# Side-chain preferences of a minibinder against a TusA family sulfurtransferase

The starting design is a helical minibinder of 67 residues that lies against a largely helical face of its target, a bacterial sulfurtransferase of the TusA family.

Target sequence: MNTTETIELDIRGQVCPSTLLTTLREVTRLQEEILSGSKQVLIRTDNRHATVTVPQALENMGLEVHITKEGGSYRILVCAEAEEGVPSHE

Starting design: SPLSPEEELDRQLRDFIRDARRSRRRYPRAVLELLRRDFYRELRRRGLEHVFRRVDEFIRILERMAQ

Here is the predicted structure of the unmutated complex.
């Protein structure tokens, strides 16, 4: 049974540039484990601009990012790039 | 109260540089450009424009580490 550990990073209420700095530090620390698929990072932020710049930065580092909006805040999921995966949702 | 916003930012930048040196991680030029522009935009919105010079120095340090 393959399980991926989710590491939560709650940065709601942080001001720029703390949101981006904190994200880069934590994701870089965990990057090998994220790339291997053993971990993924769930970022919670109430900063809309982070939903633009964080994905761009992390994708340039070879990571996959998924954003959802929930209850006035944003969730940013950071995981390894999928192999030729087909999104079969719904 | 512990630190002013400016002192907190300065500590965060120092800690970031220290961590980057210890991990020997390099950030691509594209990431550094995004980081610089995001800092300027957000700091301007927060009225912290007087801190731009510290951000410039911070980015320059990261650029040197990537060479």
């Amino acid at each position: 049974m393959n399980t991926t550990e989710t590491i939560e990073l709650d940065i709601r209420g942080q001001v720029c540039p703390s949101t981006l700095l904190t994200t880069l530090r934590e994701v870089t620390r965990l990057q090998e484990e994220i790339l291997s698929g053993s971990k993924q990072v769930l970022i919670r932020t109430d900063n809309r601009h982070a939903t633009v710049t964080v994905p761009q930065a992390l994708e340039n580092m070879g990571l996959e990012v998924h954003i959802t909006k929930e209850g006035g805040s944003y969730r940013i999921l950071v995981c390894a790039e999928a192999e030729e995966g087909v999104p079969s949702h719904e | 109260s512990p630190l002013s916003p400016e002192e907190e930012l300065d500590r965060q930048l120092r800690d970031f540089i220290r961590d980057a040196r210890r991990s020997r991680r390099r950030y691509p030029r594209a990431v550094l450009e995004l980081l610089r522009r995001d800092f300027y935009r957000e700091l301007r919105r927060r009225g912290l424009e007087h801190v731009f010079r510290r951000v410039d120095e911070f980015i320059r340090i990261l650029e040197r580490m990537a060479q």

Every structure here is predicted, and every binding outcome is computed from those structures rather than measured.

Binder Leu9, Leu13 and Phe16 in helix 1, with Leu35 and Phe39 in helix 2, cover a hydrophobic patch formed by target Pro17, Leu20, Leu21 and Leu24. Helix 2 also runs along target His49, Thr53, Gln56 and Ala57, while helix 3 reaches target Leu21 through Phe58. Around this core, binder Gln12 and Tyr27 hydrogen-bond to target Ser18 and Thr28, respectively, and binder Asp19 forms a salt bridge with target Arg25.

Each design adds one mutation to the running best, initially the starting design, and only improvements are carried forward.

## Helix 1 and the following loop

Binding with Phe16 to Met is predicted to worsen. The flexible methionine still meets target Leu21 and Leu24 but loses target Arg25, suggesting that it covers this patch less well than a broad ring.

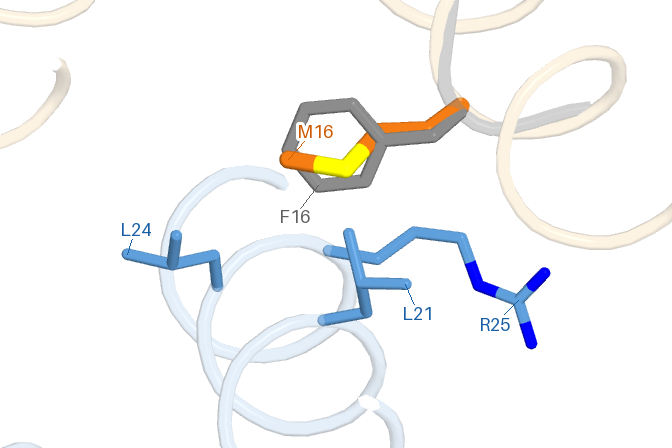
Binder Phe16 to Met, with the old side chain in gray, the new in orange, and target Leu21, Leu24 and Arg25 in blue. These views use one predicted model apiece and draw its polar contacts as dashes; a bond that most other predictions lack is treated as absent in the text.

For this binder, Phe16 to Leu hinders predicted binding. Leucine keeps target Arg25 but leaves target Leu21 and Leu24. A new salt bridge from binder Asp15 to target Arg25 apparently cannot make up for the lost hydrophobic packing.

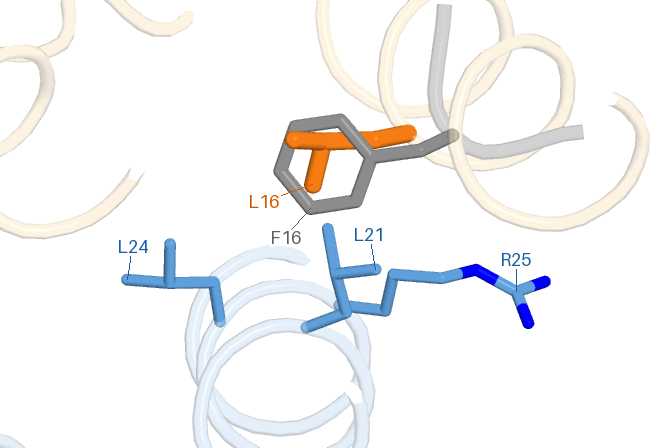
Binder Phe16 to Leu beside target Leu21, Leu24 and Arg25.

With Gln12 to Phe, the binder is expected to grip the target about as well as before. A hydrogen bond to target Ser18 gives way to ring contacts with target Pro17, Leu21 and Arg25, in what seems an even exchange.

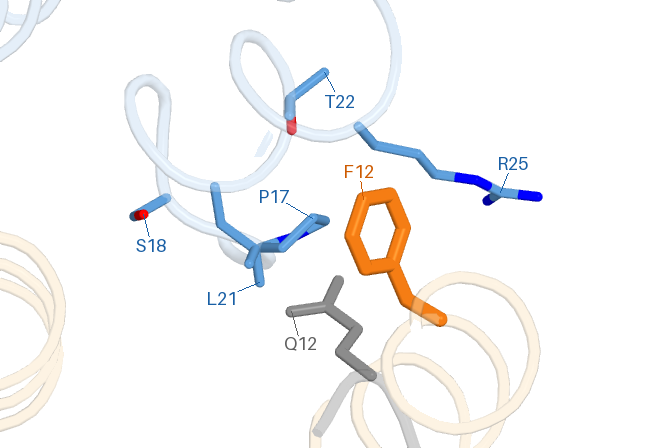
Binder Gln12 to Phe among target Pro17, Ser18, Leu21, Thr22 and Arg25.

Modelled binding with Pro28 to Val worsens sharply. This loop proline only grazes target Asn60, and the variant cannot be placed reliably on the target, so contacts do not explain the loss. Proline's restricted backbone may set the turn into helix 2.

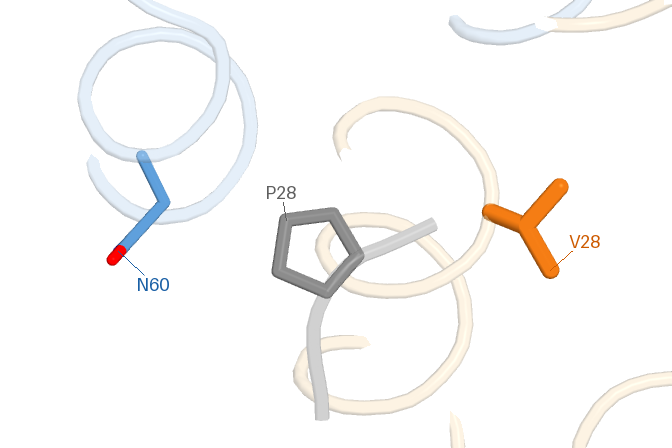
Binder Pro28 to Val, superimposed on the earlier design's pose, near target Asn60.

## Helix 2 and its neighbors in helix 1

For this binder, Asp38 to Glu is predicted to help binding. The helix 2 residue retains target Leu20 and Thr53 and now rests against target His49, forming a hydrogen bond with it. The extra methylene probably brings the carboxylate within reach of the imidazole. This design becomes the running best.

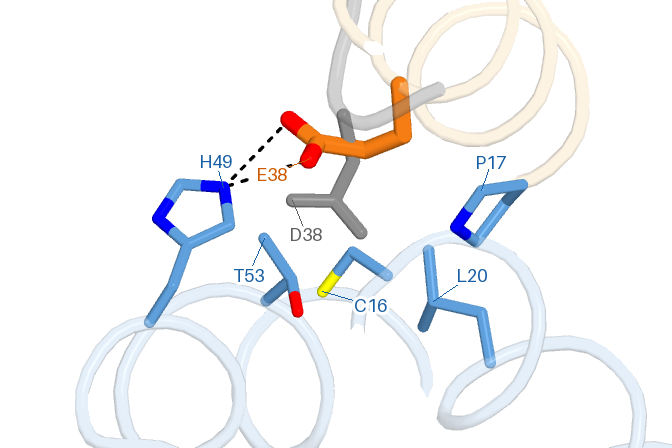
Binder Asp38 to Glu with target Cys16, Pro17, Leu20, His49 and Thr53.

With Leu35 to Tyr, the binder's predicted grip is far worse. Leucine sits against target Leu20 and Leu24, whereas the tyrosine variant has no dependable binding arrangement. A large ring with a polar hydroxyl is probably hard to accommodate in this nonpolar core.

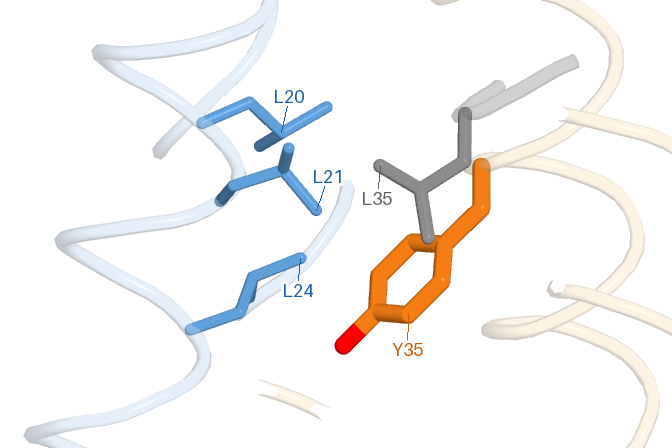
Binder Leu35 to Tyr beside target Leu20, Leu21 and Leu24.

Binding with Phe39 to Trp is computed to worsen. Both rings contact target Pro17 and Leu21, so the contacts offer no explanation, although the larger indole may fit less comfortably.

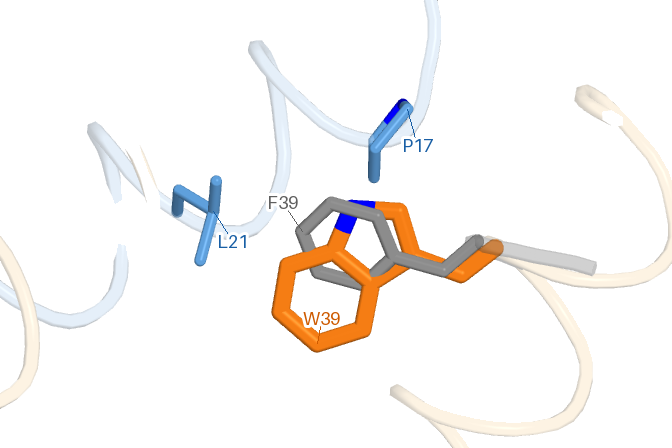
Binder Phe39 to Trp with target Pro17 and Leu21.

For this binder, Ala30 to Glu is predicted to be binding-neutral. Near the start of helix 2, the longer side chain turns a marginal touch on target Asn60 into a fuller contact, which seems to add little. The running best keeps alanine.

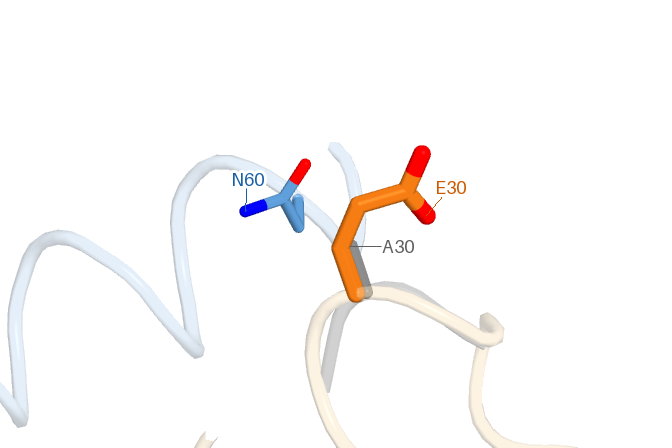
Binder Ala30 to Glu next to target Asn60.

With Gln12 to Met, the modelled grip stays about the same. In the running best, glutamine only brushes target Leu21, while methionine settles against it. As with phenylalanine, extra nonpolar contact from this helix 1 position brings no clear benefit.

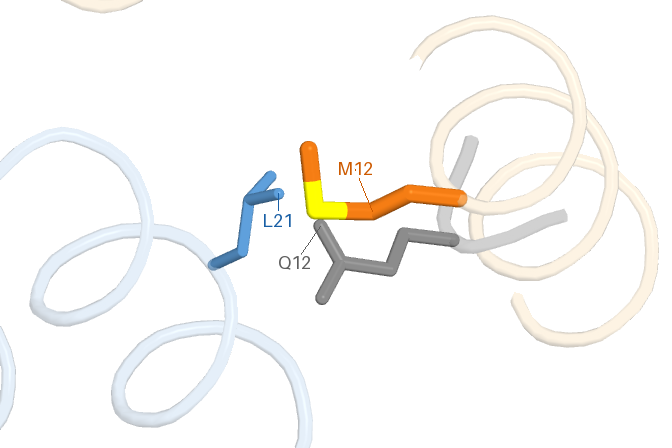
Binder Gln12 to Met near target Leu21.

Predicted binding with Val31 to Met worsens greatly. Methionine keeps valine's partners, target Leu24 and Ala57, but binder Tyr27 loses its packing against target Leu24 and Met61. A longer side chain at this end of helix 2 may displace the neighboring loop.

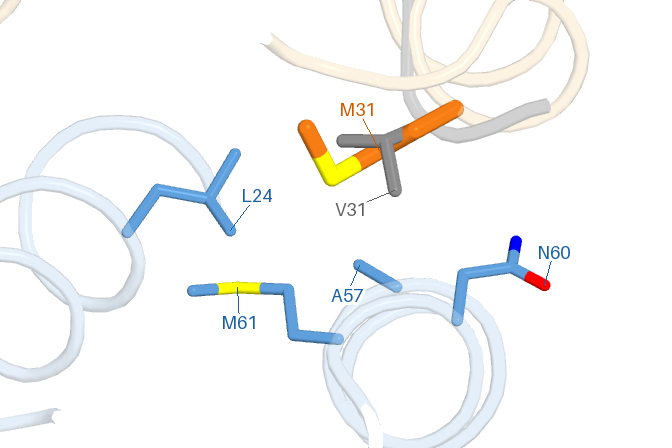
Binder Val31 to Met among target Leu24, Ala57, Asn60 and Met61.

For this binder, Leu34 to Tyr is expected to hinder binding. Tyrosine stays against target Thr53, Gln56 and Ala57 but gives up target Leu20, and binder Val31 and Glu38 lose packing against target Ala57 and His49, respectively. The bulky ring may shift how helix 2 is seated.

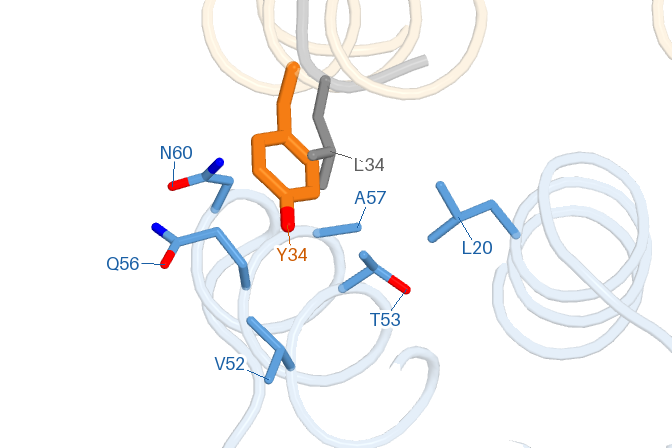
Binder Leu34 to Tyr with target Leu20, Val52, Thr53, Gln56, Ala57 and Asn60.

With Phe39 to Tyr, the binder is predicted to grip about equally well. The ring keeps target Pro17 but loses target Leu21, and binder Leu35 parts from target Leu24. Taken with the tryptophan result, this suggests that the site accepts an added hydroxyl more readily than a fused ring.

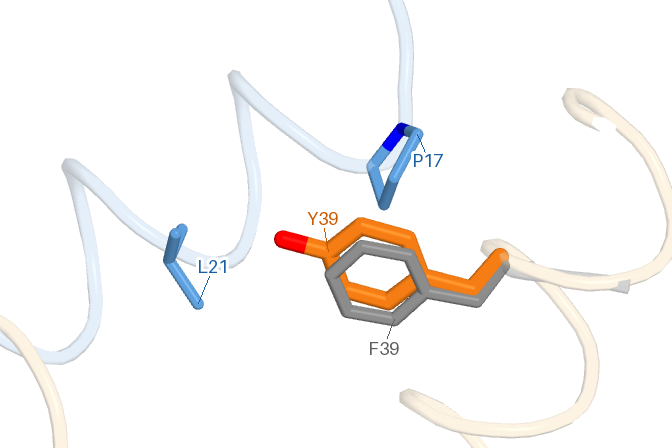
Binder Phe39 to Tyr beside target Pro17 and Leu21.

Computed binding with Phe16 to Arg becomes much worse. Arginine retains target Leu21, loses target Leu24 and puts a positive charge close to target Arg25. The hydrogen bond from binder Tyr27 to target Thr28 also disappears. Repulsion probably compounds the loss of the ring, which was already costly with methionine and leucine.

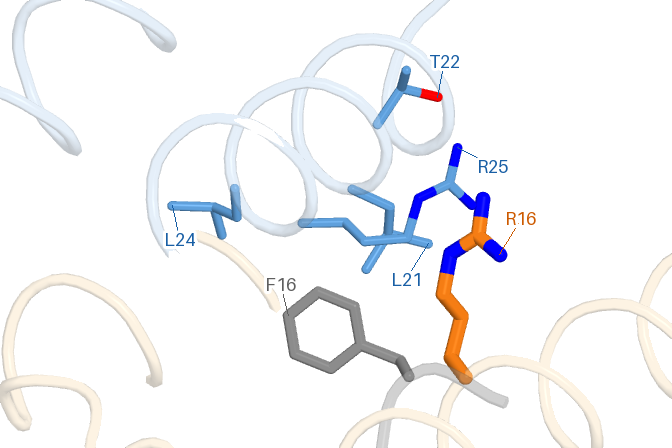
Binder Phe16 to Arg with target Leu21, Thr22, Leu24 and Arg25.

## Helix 3

For this binder, Val51 to Leu helps predicted binding. Neither residue makes a persistent contact with the target, so any effect is probably indirect. Leucine favors helices more than valine does and may steady the fold, and binder Arg18 no longer lies close to the similarly charged target Arg25. That separation also occurs in designs that do not improve, so it is unlikely to be the whole explanation. Leu51 joins Glu38 in the running best.

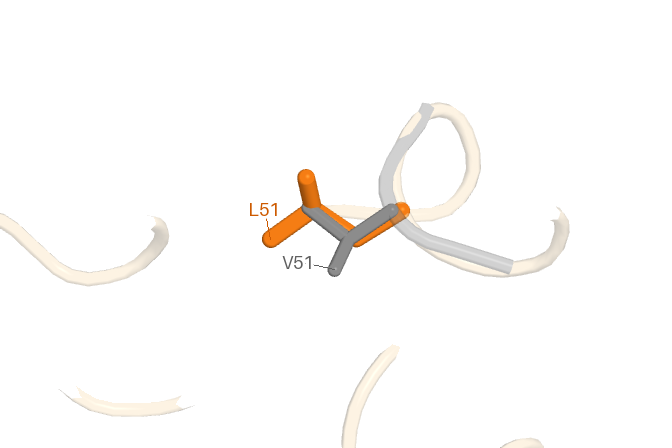
Binder Val51 to Leu, with no target residue near enough to be shown.

With Phe58 to Tyr, the binder is predicted to grip the target better. Phenylalanine only skims target Leu21 in the running best, and tyrosine has no lasting target contact. Meanwhile binder Leu35 exchanges target Leu24 for Leu21, and binder Tyr27 leaves target Met61. These contacts do not readily explain the gain, which may reflect an adjustment among the binder's helices. Tyr58 is carried forward.

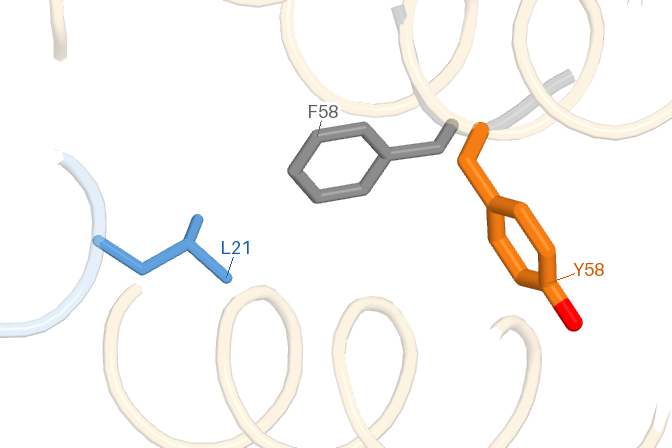
Binder Phe58 to Tyr with target Leu21.

## The middle of helix 2

Binding with Leu35 to Phe is expected to worsen. The ring keeps target Leu20 and Leu21 and adds target Leu24, but binder Val31 loses its own contact with that residue. As the tyrosine variant also suggests, an aromatic side chain may crowd this site.

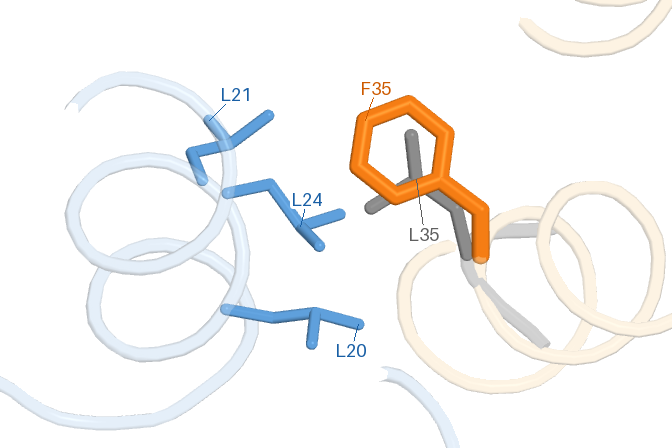
Binder Leu35 to Phe among target Leu20, Leu21 and Leu24.

For this binder, Leu35 to Gly severely hinders modelled binding. Glycine loses target Leu21 and scarcely reaches target Leu20, which binder Leu34 also releases. Removing the side chain probably leaves a cavity and loosens the helix, so too little volume appears harmful here, as does too much.

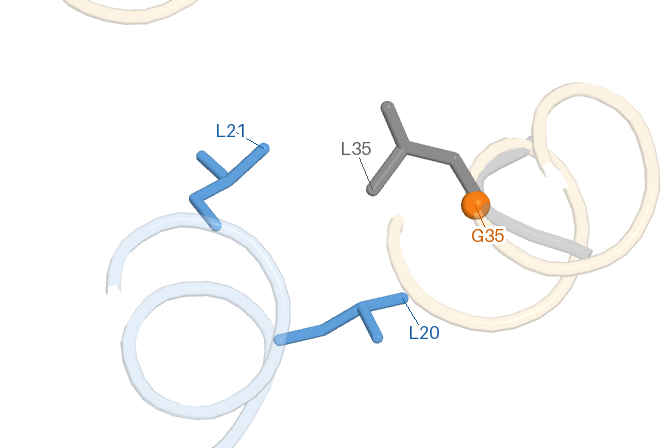
Binder Leu35 to Gly near target Leu20 and Leu21.

With Glu38 to His, the predicted grip is much weaker. Histidine lies against target Pro17 and Leu20, giving up the hydrogen bond to target His49 and the packing against that residue and target Thr53. Together with the aspartate comparison, this points to a need for both glutamate's reach and its carboxylate.

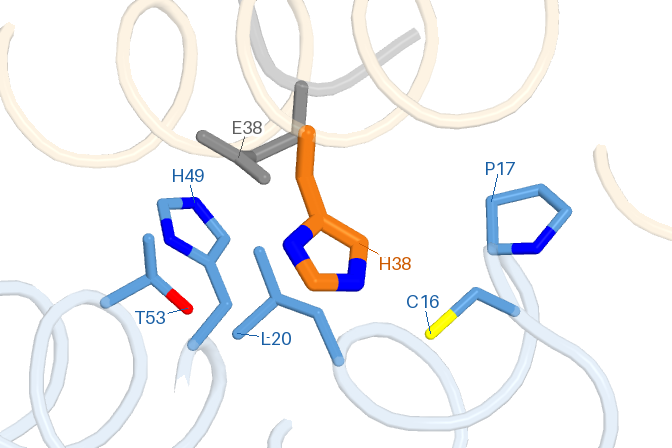
Binder Glu38 to His with target Cys16, Pro17, Leu20, His49 and Thr53.

Binding with Leu34 to Glu is predicted to hold. Glutamate preserves the contacts with target Leu20, Thr53, Gln56 and Ala57, and adds hydrogen bonds to target Gln56 and the backbone of target Ala57. The cost of partly burying a charge may cancel their benefit. The running best keeps leucine.

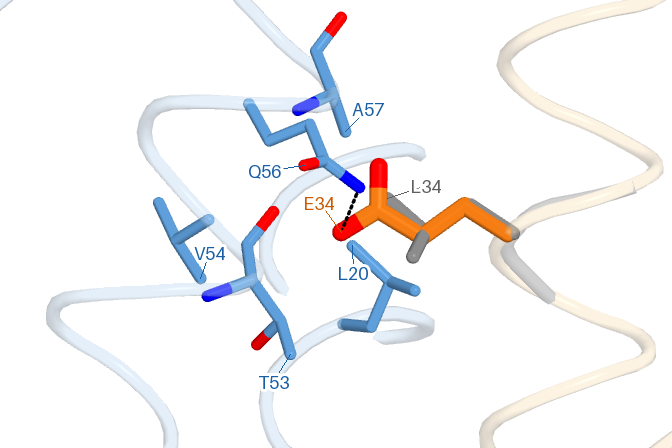
Binder Leu34 to Glu beside target Leu20, Thr53, Val54, Gln56 and Ala57.

## The interface as a whole

The best design overall combines Asp38 to Glu, Val51 to Leu and Phe58 to Tyr. Its interface is modelled with confidence, and its predicted binding is far better than that of the starting design.

Final design: SPLSPEEELDRQLRDFIRDARRSRRRYPRAVLELLRREFYRELRRRGLEHLFRRVDEYIRILERMAQ

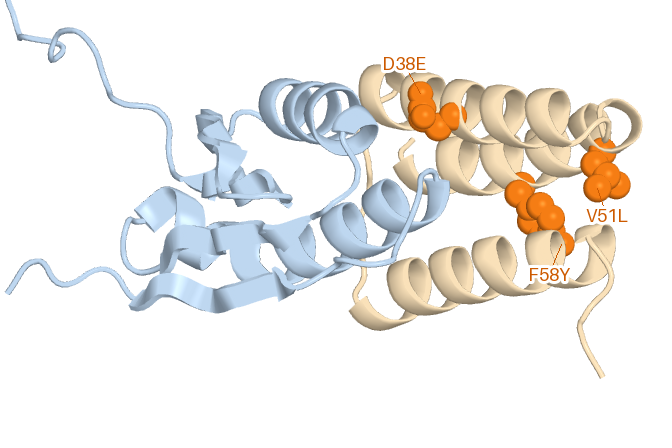
The final complex, with the target in pale blue, the binder in pale orange and the side chains that differ from the start as orange spheres.

The predictions favor a binder that covers target Pro17, Leu20, Leu21 and Leu24 with closely fitted nonpolar side chains. On the binder, that means phenylalanine at 16, a compact valine at 31, leucine at 35 and phenylalanine or tyrosine at 39. Beside this core, they favor glutamate at 38, long enough to hydrogen-bond to target His49. They also prefer binder Pro28, Leu51 and Tyr58, which make little or no target contact and may instead support the binding shape.

Binder positions 12 and 30 tolerate the substitutions tried, and position 34 accepts leucine or glutamate, but added contacts at these sites bring no predicted gain. The predictions disfavor greater bulk at binder positions 31 and 35, tyrosine at 34, tryptophan at 39, glycine at 35, histidine at 38 and valine in place of the loop proline at 28. They also disfavor giving up the ring at binder position 16, especially for a positive charge beside target Arg25.